# Tuning a minibinder against a YfiR family protein

The target is a YfiR family protein from Reichenbachiella, and the sequence used here may represent just one domain of it. Its binding site combines helices with a short stretch of strand, presenting aromatic and leucine side chains alongside several lysines.

Target sequence: MKHNKIVFGLALILGILSSFQSQAQESKFKALFIYKFAEYIEWPSGKKNVTVGVAGKSDVSKELSNFAASKGNMTVLDIAGPGDVNKCDIVFLPKSIDNQVSAYNSAIGGKSVLVVSENSDLTGKGSDIGFYLESGKLRFLISEKSIRDKKMIPSSKLLALGKTI

Starting minibinder, 83 residues: PEEAYRALYRELRRQGASDERARQLVETMRQYQRHYGPYADDEEAFERLVAQGGEEAQQALRQFEILFMWVADDLLDQVRAAQ

Co-folded model of the target and the binder:
């Protein structure tokens, strides 16, 4: 009886730790994907160094900064609001600020700025790419039309990895 | 698919990773494939799909390869940066 309680306690602790590790890895995976979005999109300027603006507060910002330090071809900025989009090639909008997507779109105004959000319902309705979970696994929707309308060209490899709408 | 993991191990070792570090990084790759790859919740289902062939198998292989390349580039950079 006491051994069963100890085993249950250990299993519960391990389950909690497993969930925590999975969420920490999720931010790292999102950062990797955002880094690869920059690489797998043809920019009209032909630039090889892209600037990623992170709006609001997100663990993704730390992970992107780690990639930028390692890779040397990415700059990461924490941006305060829509007025900063002219500094960015990619803007990442965490779910906590998805009520500001319209303001960011207005500020972008057709410039070649990729909008990545954590609310896939906004894909094609203000964002170009939206992360979502499917059975606990990270996925993304991608709007080829909105990307091309802003003079960016998504590669076939990028479109094959995401779900095109 | 197992040949890809063995090749990654060898390349990590060639780049200077210890045996232990290379094994950890290959396990990291398996975690990426398990959680974000095609059929990542069931490796046996993925292998059965690949064995069937056809368009669906080719799409799954392409997605596996793209994700593998994305993650491997990061893992190799980690080994190089440790120098």
């Amino acid at each position: 009886m006491k051994h069963n309680k100890i085993v249950f306690g250990l299993a519960l602790i391990l389950g909690i730790l497993s969930s925590f590790q999975s969420q920490a890895q999720e931010s790292k995976f999102k950062a990797l994907f955002i880094y690869k979005f920059a690489e797998y999109i043809e920019w009209p300027s032909g630039k090889k160094n892209v600037t990623v603006g992170v709006a609001g507060k997100s663990d993704v910002s730390k992970e992107l900064s780690n990639f930028a330090a390692s890779k040397g071809n990415m700059t990461v900025l924490d941006i305060a609001g829509p007025g900063d989009v002219n500094k960015c090639d990619i803007v990442f909008l965490p779910k906590s600020i998805d009520n500001q997507v319209s303001a960011y779109n207005s500020a972008i105004g057709g410039k070649s700025v990729l909008v990545v959000s954590e609310n896939s319902d906004l894909t094609g309705k203000g964002s170009d790419i939206g992360f979502y979970l499917e059975s606990g696994k990270l996925r993304f929707l991608i709007s080829e039309k909105s990307i091309r309308d802003k003079k960016m060209i998504p590669s076939s490899k990028l479109l094959a990895l995401g779900k095109t709408i | 698919p197992e040949e890809a993991y063995r090749a990654l191990y060898r390349e990590l070792r060639r780049q200077g990773a210890s045996d232990e570090r290379a094994r950890q990084l290959v396990e990291t790759m398996r975690q990426y494939q398990r959680h974000y790859g095609p059929y990542a919740d069931d490796e046996e289902a993925f292998e059965r799909l690949v064995a069937q062939g056809g368009e669906e198998a080719q799409q799954a292989l392409r997605q596996f390869e793209i994700l593998f390349m994305w993650v491997a580039d990061d893992l190799l950079d980690q080994v190089r940066a440790a120098q």

All structures and outcomes here were computed, not measured, with each mutation judged by how a prediction model rated the interface.

The starting binder met the target mainly through two helices. Helix 2 and the following loop lay against target residues F29, L32 and the strand from K137 to R139. Helix 4 set the binder's W70 among target residues F33, K36, Y40, L158 and L161, and its aspartates reached the target's K36, F67 and K71. Each candidate below was made by mutating the current lead, initially this starting binder, and was ranked against it.

## 1. V71L

The V71L mutation in helix 4 ranked far lower than the current lead. The valine had only grazed the target's L32, and with leucine the binder could not be placed reliably. There may have been too little room for a larger side chain, though that light contact does not explain so large a drop.

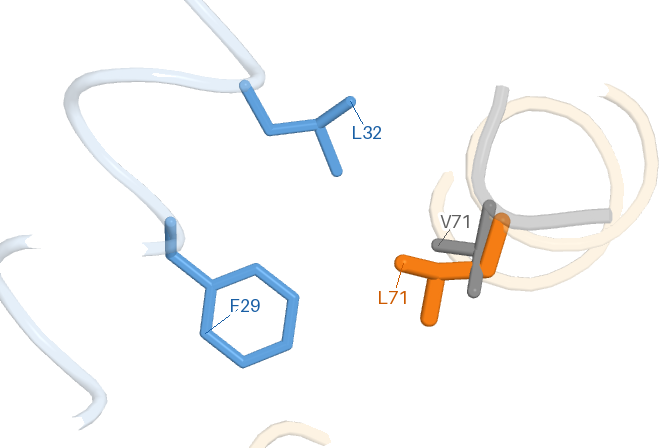
V71L, with the old side chain in gray, the new one in orange and target residues F29 and L32 in blue. The close-ups each come from a single predicted structure, whose polar contacts are dashed; some don't hold up in repeat predictions, and the text doesn't count them.

## 2. A40Q and I66E

With A40Q in the loop and I66E in helix 4, the modelled interface deteriorated sharply. The alanine had rested against the target's K137, and the isoleucine against its K157 and L161. No dependable pose emerged. Putting a charge beside L161 is a plausible cause, but the two mutations were not tested separately.

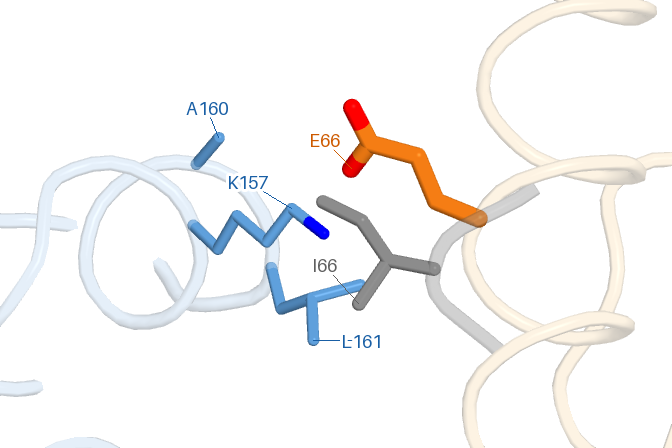
I66E beside target residues K157, A160 and L161.

## 3. D73N and D74A

Pairing D73N with D74A in helix 4 produced a much lower ranking. The binder's D73 had formed a salt bridge with target K36, while D74 lay against target F67. The candidate's placement was uncertain, perhaps because it had lost negative charge facing a lysine-rich surface.

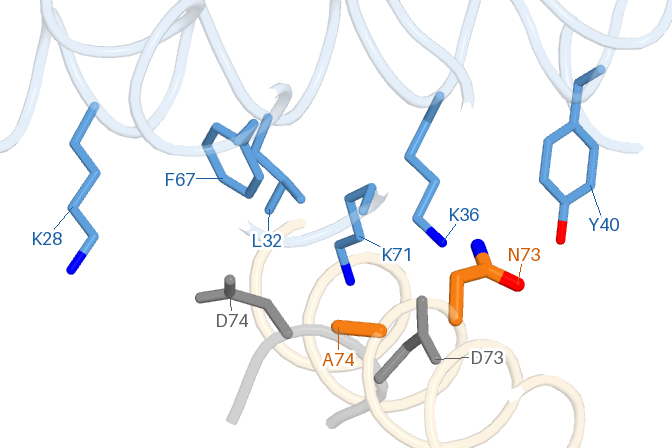
D73N and D74A laid onto the earlier pose, near target residues K36, F67 and K71.

## 4. D73E

D73E left the ranking about where it was. Glutamate preserved the salt bridge to target K36 but came close to the like-charged target residue E39, and elsewhere the binder's Q63 gained contact with target L161. The position appeared to accept either acid, and the current lead kept its aspartate.

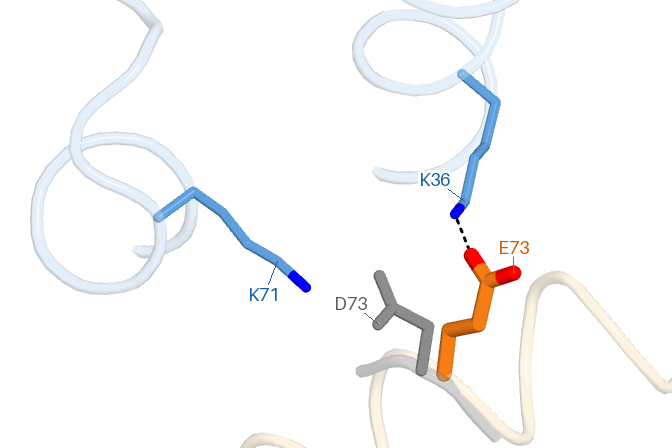
D73E with the target's K36 and K71.

## 5. H35N and D74L

A candidate carrying H35N in helix 2 and D74L in helix 4 ranked about level with the current lead. The histidine had only skimmed the target's strand, whereas asparagine touched target F29 and made a backbone-to-backbone hydrogen bond with target L138. Leucine kept the aspartate's contact with target F67 and added target L32.

The pose shifted, and binder R62 met target A160. These added contacts brought no clear benefit, so neither mutation was kept.

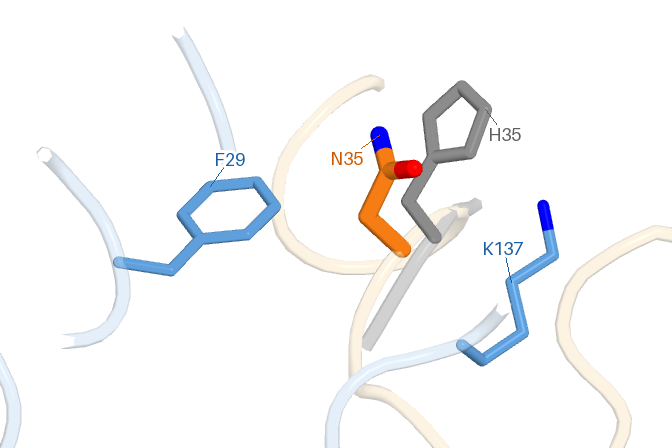
H35N near target residues F29 and K137.

## 6. Y32F

The modelled interface deteriorated with Y32F in helix 2. Tyrosine had nestled against the target's F29 and L32, and the phenylalanine version had no trustworthy pose. Only a hydroxyl distinguishes these side chains, which suggests that it mattered, although the contacts do not show why.

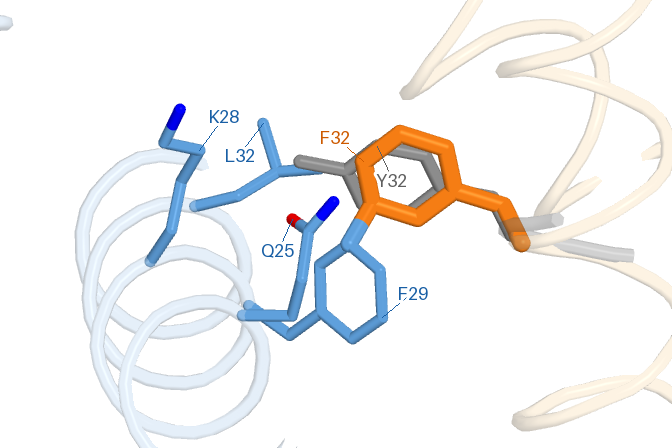
Y32F among target residues Q25, K28, F29 and L32.

## 7. D73P

D73P sent the ranking far lower. It removed the acid that had paired with target K36, and the binder's position became uncertain. Proline also lacks the backbone NH that helices use for hydrogen bonding, so distortion of helix 4 may have compounded the loss of charge.

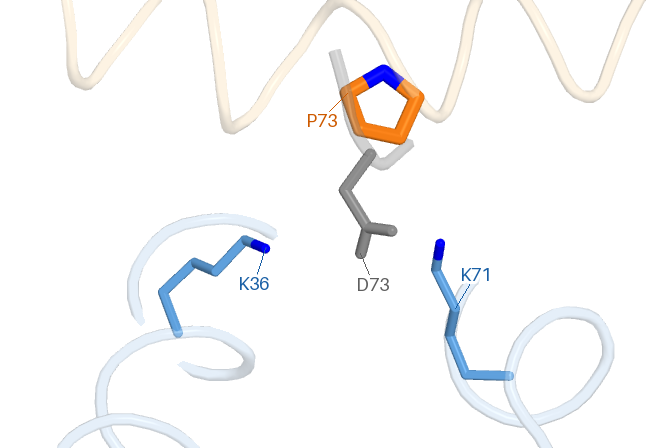
D73P alongside target residues K36 and K71.

## 8. Y36I

Y36I, in helix 2, made the modelled interface deteriorate severely. The tyrosine had lain against the target's F29 and L138, with a backbone hydrogen bond to its R139. No reliable pose was found for isoleucine, whose shorter, branched side chain may have covered that patch poorly in this version of the binder.

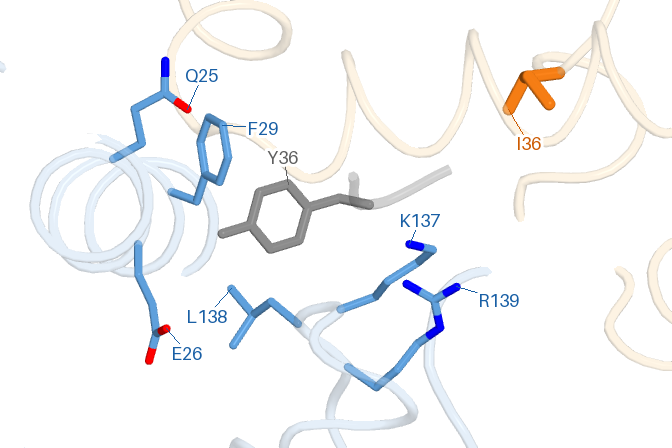
Y36I superimposed on the earlier pose, with target residues including F29, L138 and R139.

## 9. I66V and D73L

Together, I66V and D73L ranked far below the current lead. Valine shortened the side chain that had touched target K157 and L161, while leucine could not replace the salt bridge to target K36. Either change could have contributed, and the predicted complex was too uncertain to tell.

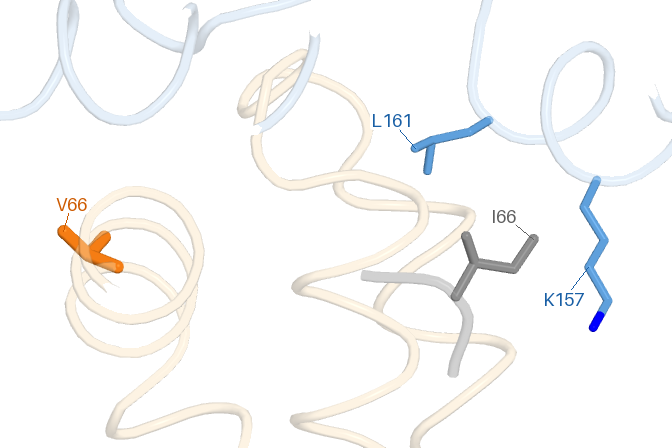
I66V laid onto the earlier pose beside target residues K157 and L161.

## 10. D73L and D74T

Combining D73L with D74T caused a large deterioration in the modelled interface. The aspartates had engaged the target's K36 and F67, respectively, and their replacements gave no dependable placement. As in candidate 3, lost negative charge was a likely factor, though neither mutation was isolated.

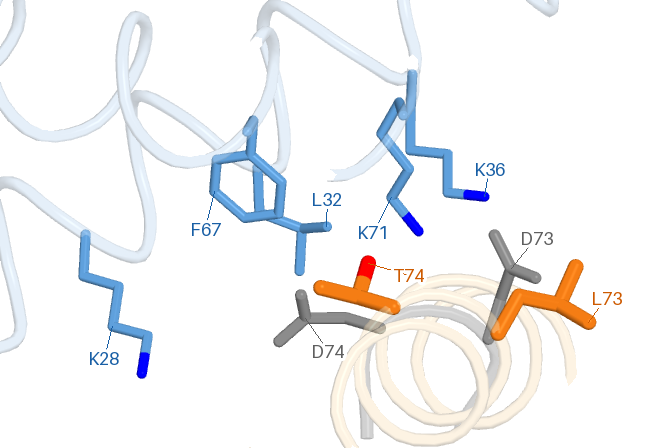
D73L and D74T overlaid on the earlier pose, near target residues L32, K36, F67 and K71.

## 11. Y36W and Q63I

The candidate with Y36W and Q63I ranked much lower. Tryptophan put a bulkier ring where tyrosine had met target F29 and L138. In helix 4, isoleucine removed the amide of Q63, which had hydrogen-bonded to the backbone of target A160. Crowding and the missing bond are both possible causes, with no reliable pose to decide between them.

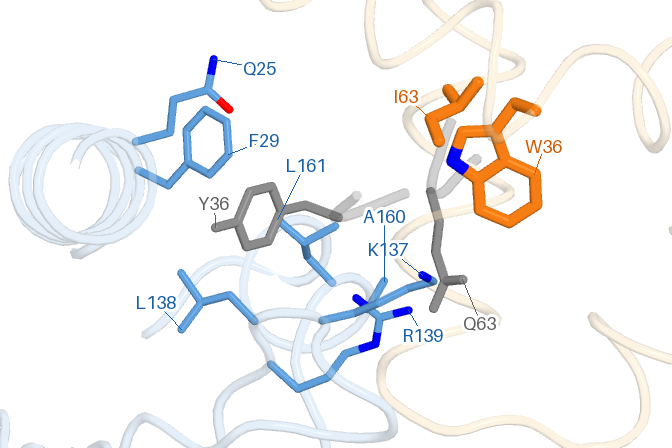
Y36W and Q63I placed on the earlier pose, with target residues including F29, L138, A160 and L161.

## 12. M69E

With M69E in helix 4, the modelled interface improved. Methionine had made only glancing contact with the target's Y40 and K157, while glutamate formed a hydrogen bond to the former and a salt bridge to the latter. A carboxylate suits both a tyrosine hydroxyl and a lysine amine, which probably explains the gain.

The pose also shifted. Binder R62 hydrogen-bonded to target S156 and touched target A160, and binder Q63 settled against target L161. This candidate became the current lead, carrying E69 forward.

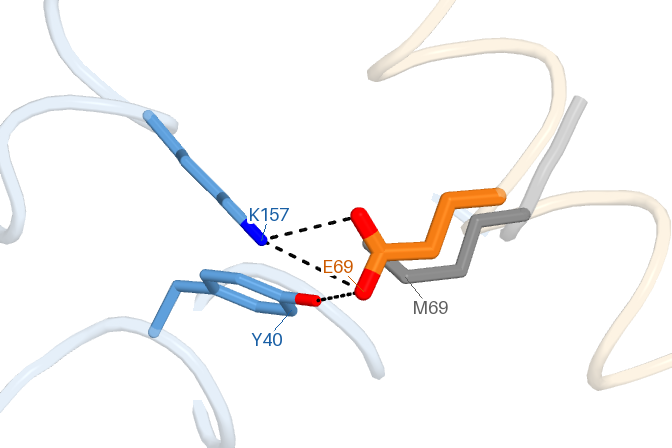
M69E with target residues Y40 and K157.

## 13. Q63V and I66F

Adding Q63V and I66F dropped the candidate far down the ranking. Both original residues had touched target L161, with the glutamine also bonding to the backbone of target A160 and the isoleucine meeting target K157. Valine's side chain cannot hydrogen-bond, and phenylalanine may have been too bulky, but the pose was too uncertain to confirm either explanation.

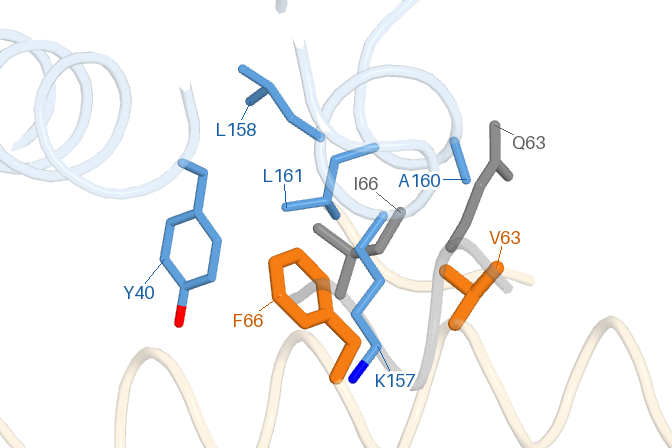
Q63V and I66F near the target's Y40, K157, L158, A160 and L161.

## 14. H35N and D74L with E69

H35N and D74L, now made in the presence of E69, left the modelled interface rated about the same. Asparagine kept the histidine's contact with target F29 and exchanged a backbone hydrogen bond to target R139 for one to target L138. Leucine gave up the aspartate's salt bridge to target K71 but spread across the target's L32, Y35, K36 and F67.

Meanwhile, binder D73 paired with that freed lysine, and binder D77 leaned against it. Gains and losses may have cancelled, and the current lead stayed.

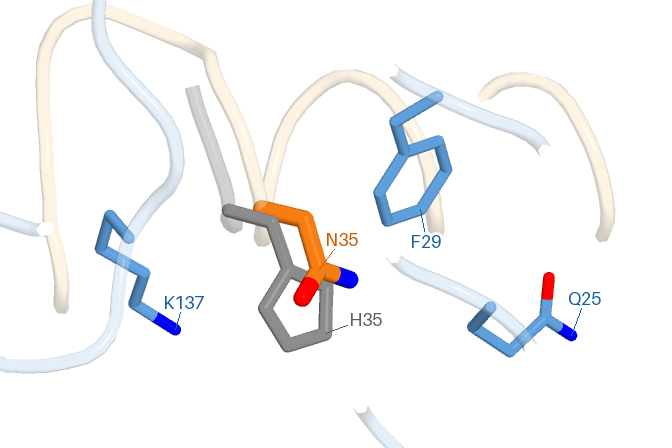
H35N beside target residues Q25, F29 and K137.

## 15. Y36I and D74F

Y36I combined with D74F ranked higher and became the current lead. Isoleucine retained the tyrosine's contacts with target F33 and L138 and the backbone hydrogen bond to target R139, and it also reached target F29. Phenylalanine lost the aspartate's salt bridge to target K71 but offered target F67 an aromatic partner.

In the shifted pose, binder D73 bridged to target K71, binder D77 rested against the same lysine, and binder L67 replaced I66 against target L161. The hydrogen bonds from binder R62 to target S156 and from binder E69 to target Y40 disappeared.

Y36I alone had ranked far lower in candidate 8, so its effect apparently depended on E69, F74 or both. Neither new mutation can take the credit by itself.

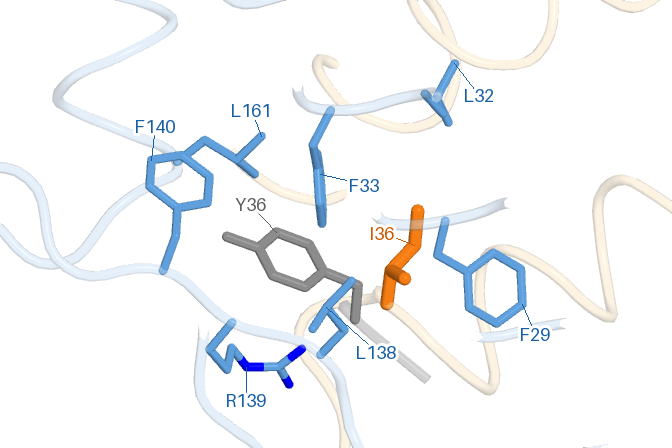
Y36I among target residues including F29, F33, L138 and R139.

## 16. F74I and D77N

The ranking held roughly steady with F74I and D77N. Isoleucine touched the target's L32, Y35 and K36 as well as F67, while asparagine lost the salt bridge to target K71 and only brushed that region. Binder I66 regained target L161, and binder L67 lost both it and target F33. Broader packing may have offset the missing charge, but neither mutation was carried forward.

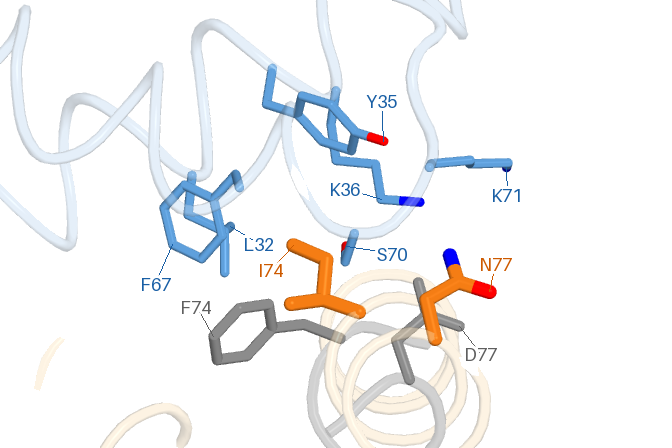
F74I and D77N with target residues L32, Y35, K36, F67, S70 and K71.

## 17. I36E

After I36E, the modelled interface deteriorated steeply. Glutamate still lay against the target's F29, F33 and L138, and a hydrogen bond to the backbone of L138 replaced the one to target R139. As the pose moved, binder H35 lost its backbone bond to target L138, although binder I66 and E69 recovered their contacts with target L161 and Y40. The likeliest cost was holding a charge in a hydrophobic patch.

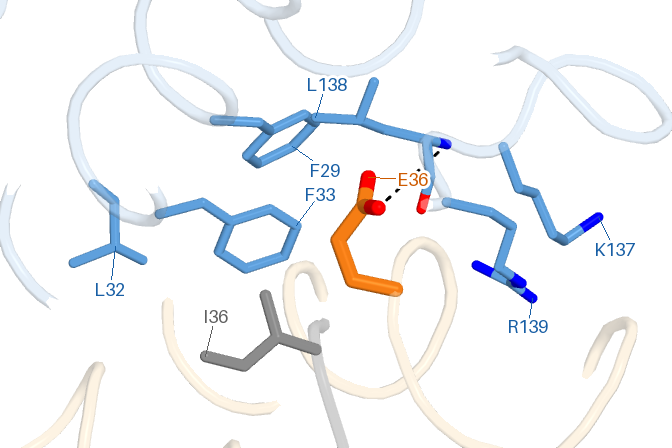
I36E near target residues including F29, L32, F33 and L138.

## 18. Q63R and D73L

Q63R with D73L ranked far lower than the current lead. In an altered pose, arginine stayed against target L161 but lost the hydrogen bond to the backbone of target A160. Leucine scarcely reached target K36, where aspartate had bridged both it and target K71. Losing these polar interactions probably hurt, though each mutation's share is unknown.

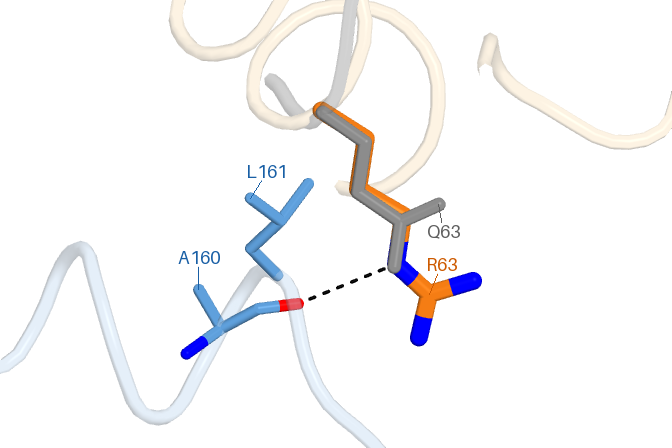
Q63R beside target residues A160 and L161.

## What this target wants

The best design overall was candidate 15, carrying Y36I, M69E and D74F. It ranked far higher than the start, and its interface was predicted with confidence.

Final sequence: PEEAYRALYRELRRQGASDERARQLVETMRQYQRHIGPYADDEEAFERLVAQGGEEAQQALRQFEILFEWVADFLLDQVRAAQ

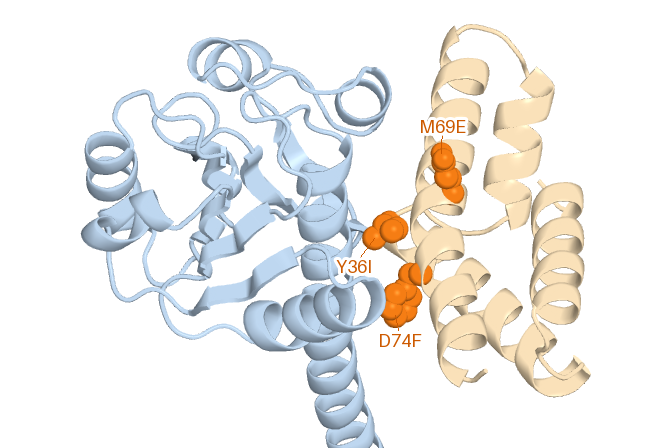
The whole final complex, with the target in pale blue, the binder in pale orange and side chains that differ from the start as orange spheres.

The predictions favor a hydrophobic centre. On helix 2, binder Y32 and I36 covered the target's F29, L32, F33 and L138, while the backbone of binder residues 34 to 37 hydrogen-bonded to the target's strand. On helix 4, L67 and W70 met target F33 and L161, W70 also bonded to target Y40, and F74 lay against target F67. Binder L67 and W70 were never varied, so their importance rests on contacts alone. Position 74 accepted several hydrophobic side chains in combination with other mutations, whereas isoleucine at 36 ranked well only alongside E69 and F74.

Around that centre, the predictions favor acids facing the target's lysines: binder E69 for K157, D73 for K36 and K71, and, less decisively, D77 for K71. Glutamate was also tolerated at 73, but every candidate without an acid there ranked far lower. The predictions also favor retaining binder Q63 and I66, though these were only changed in pairs. They argue against a negative charge at binder position 36, leucine at 71, proline at 73 and removing the hydroxyl of Y32.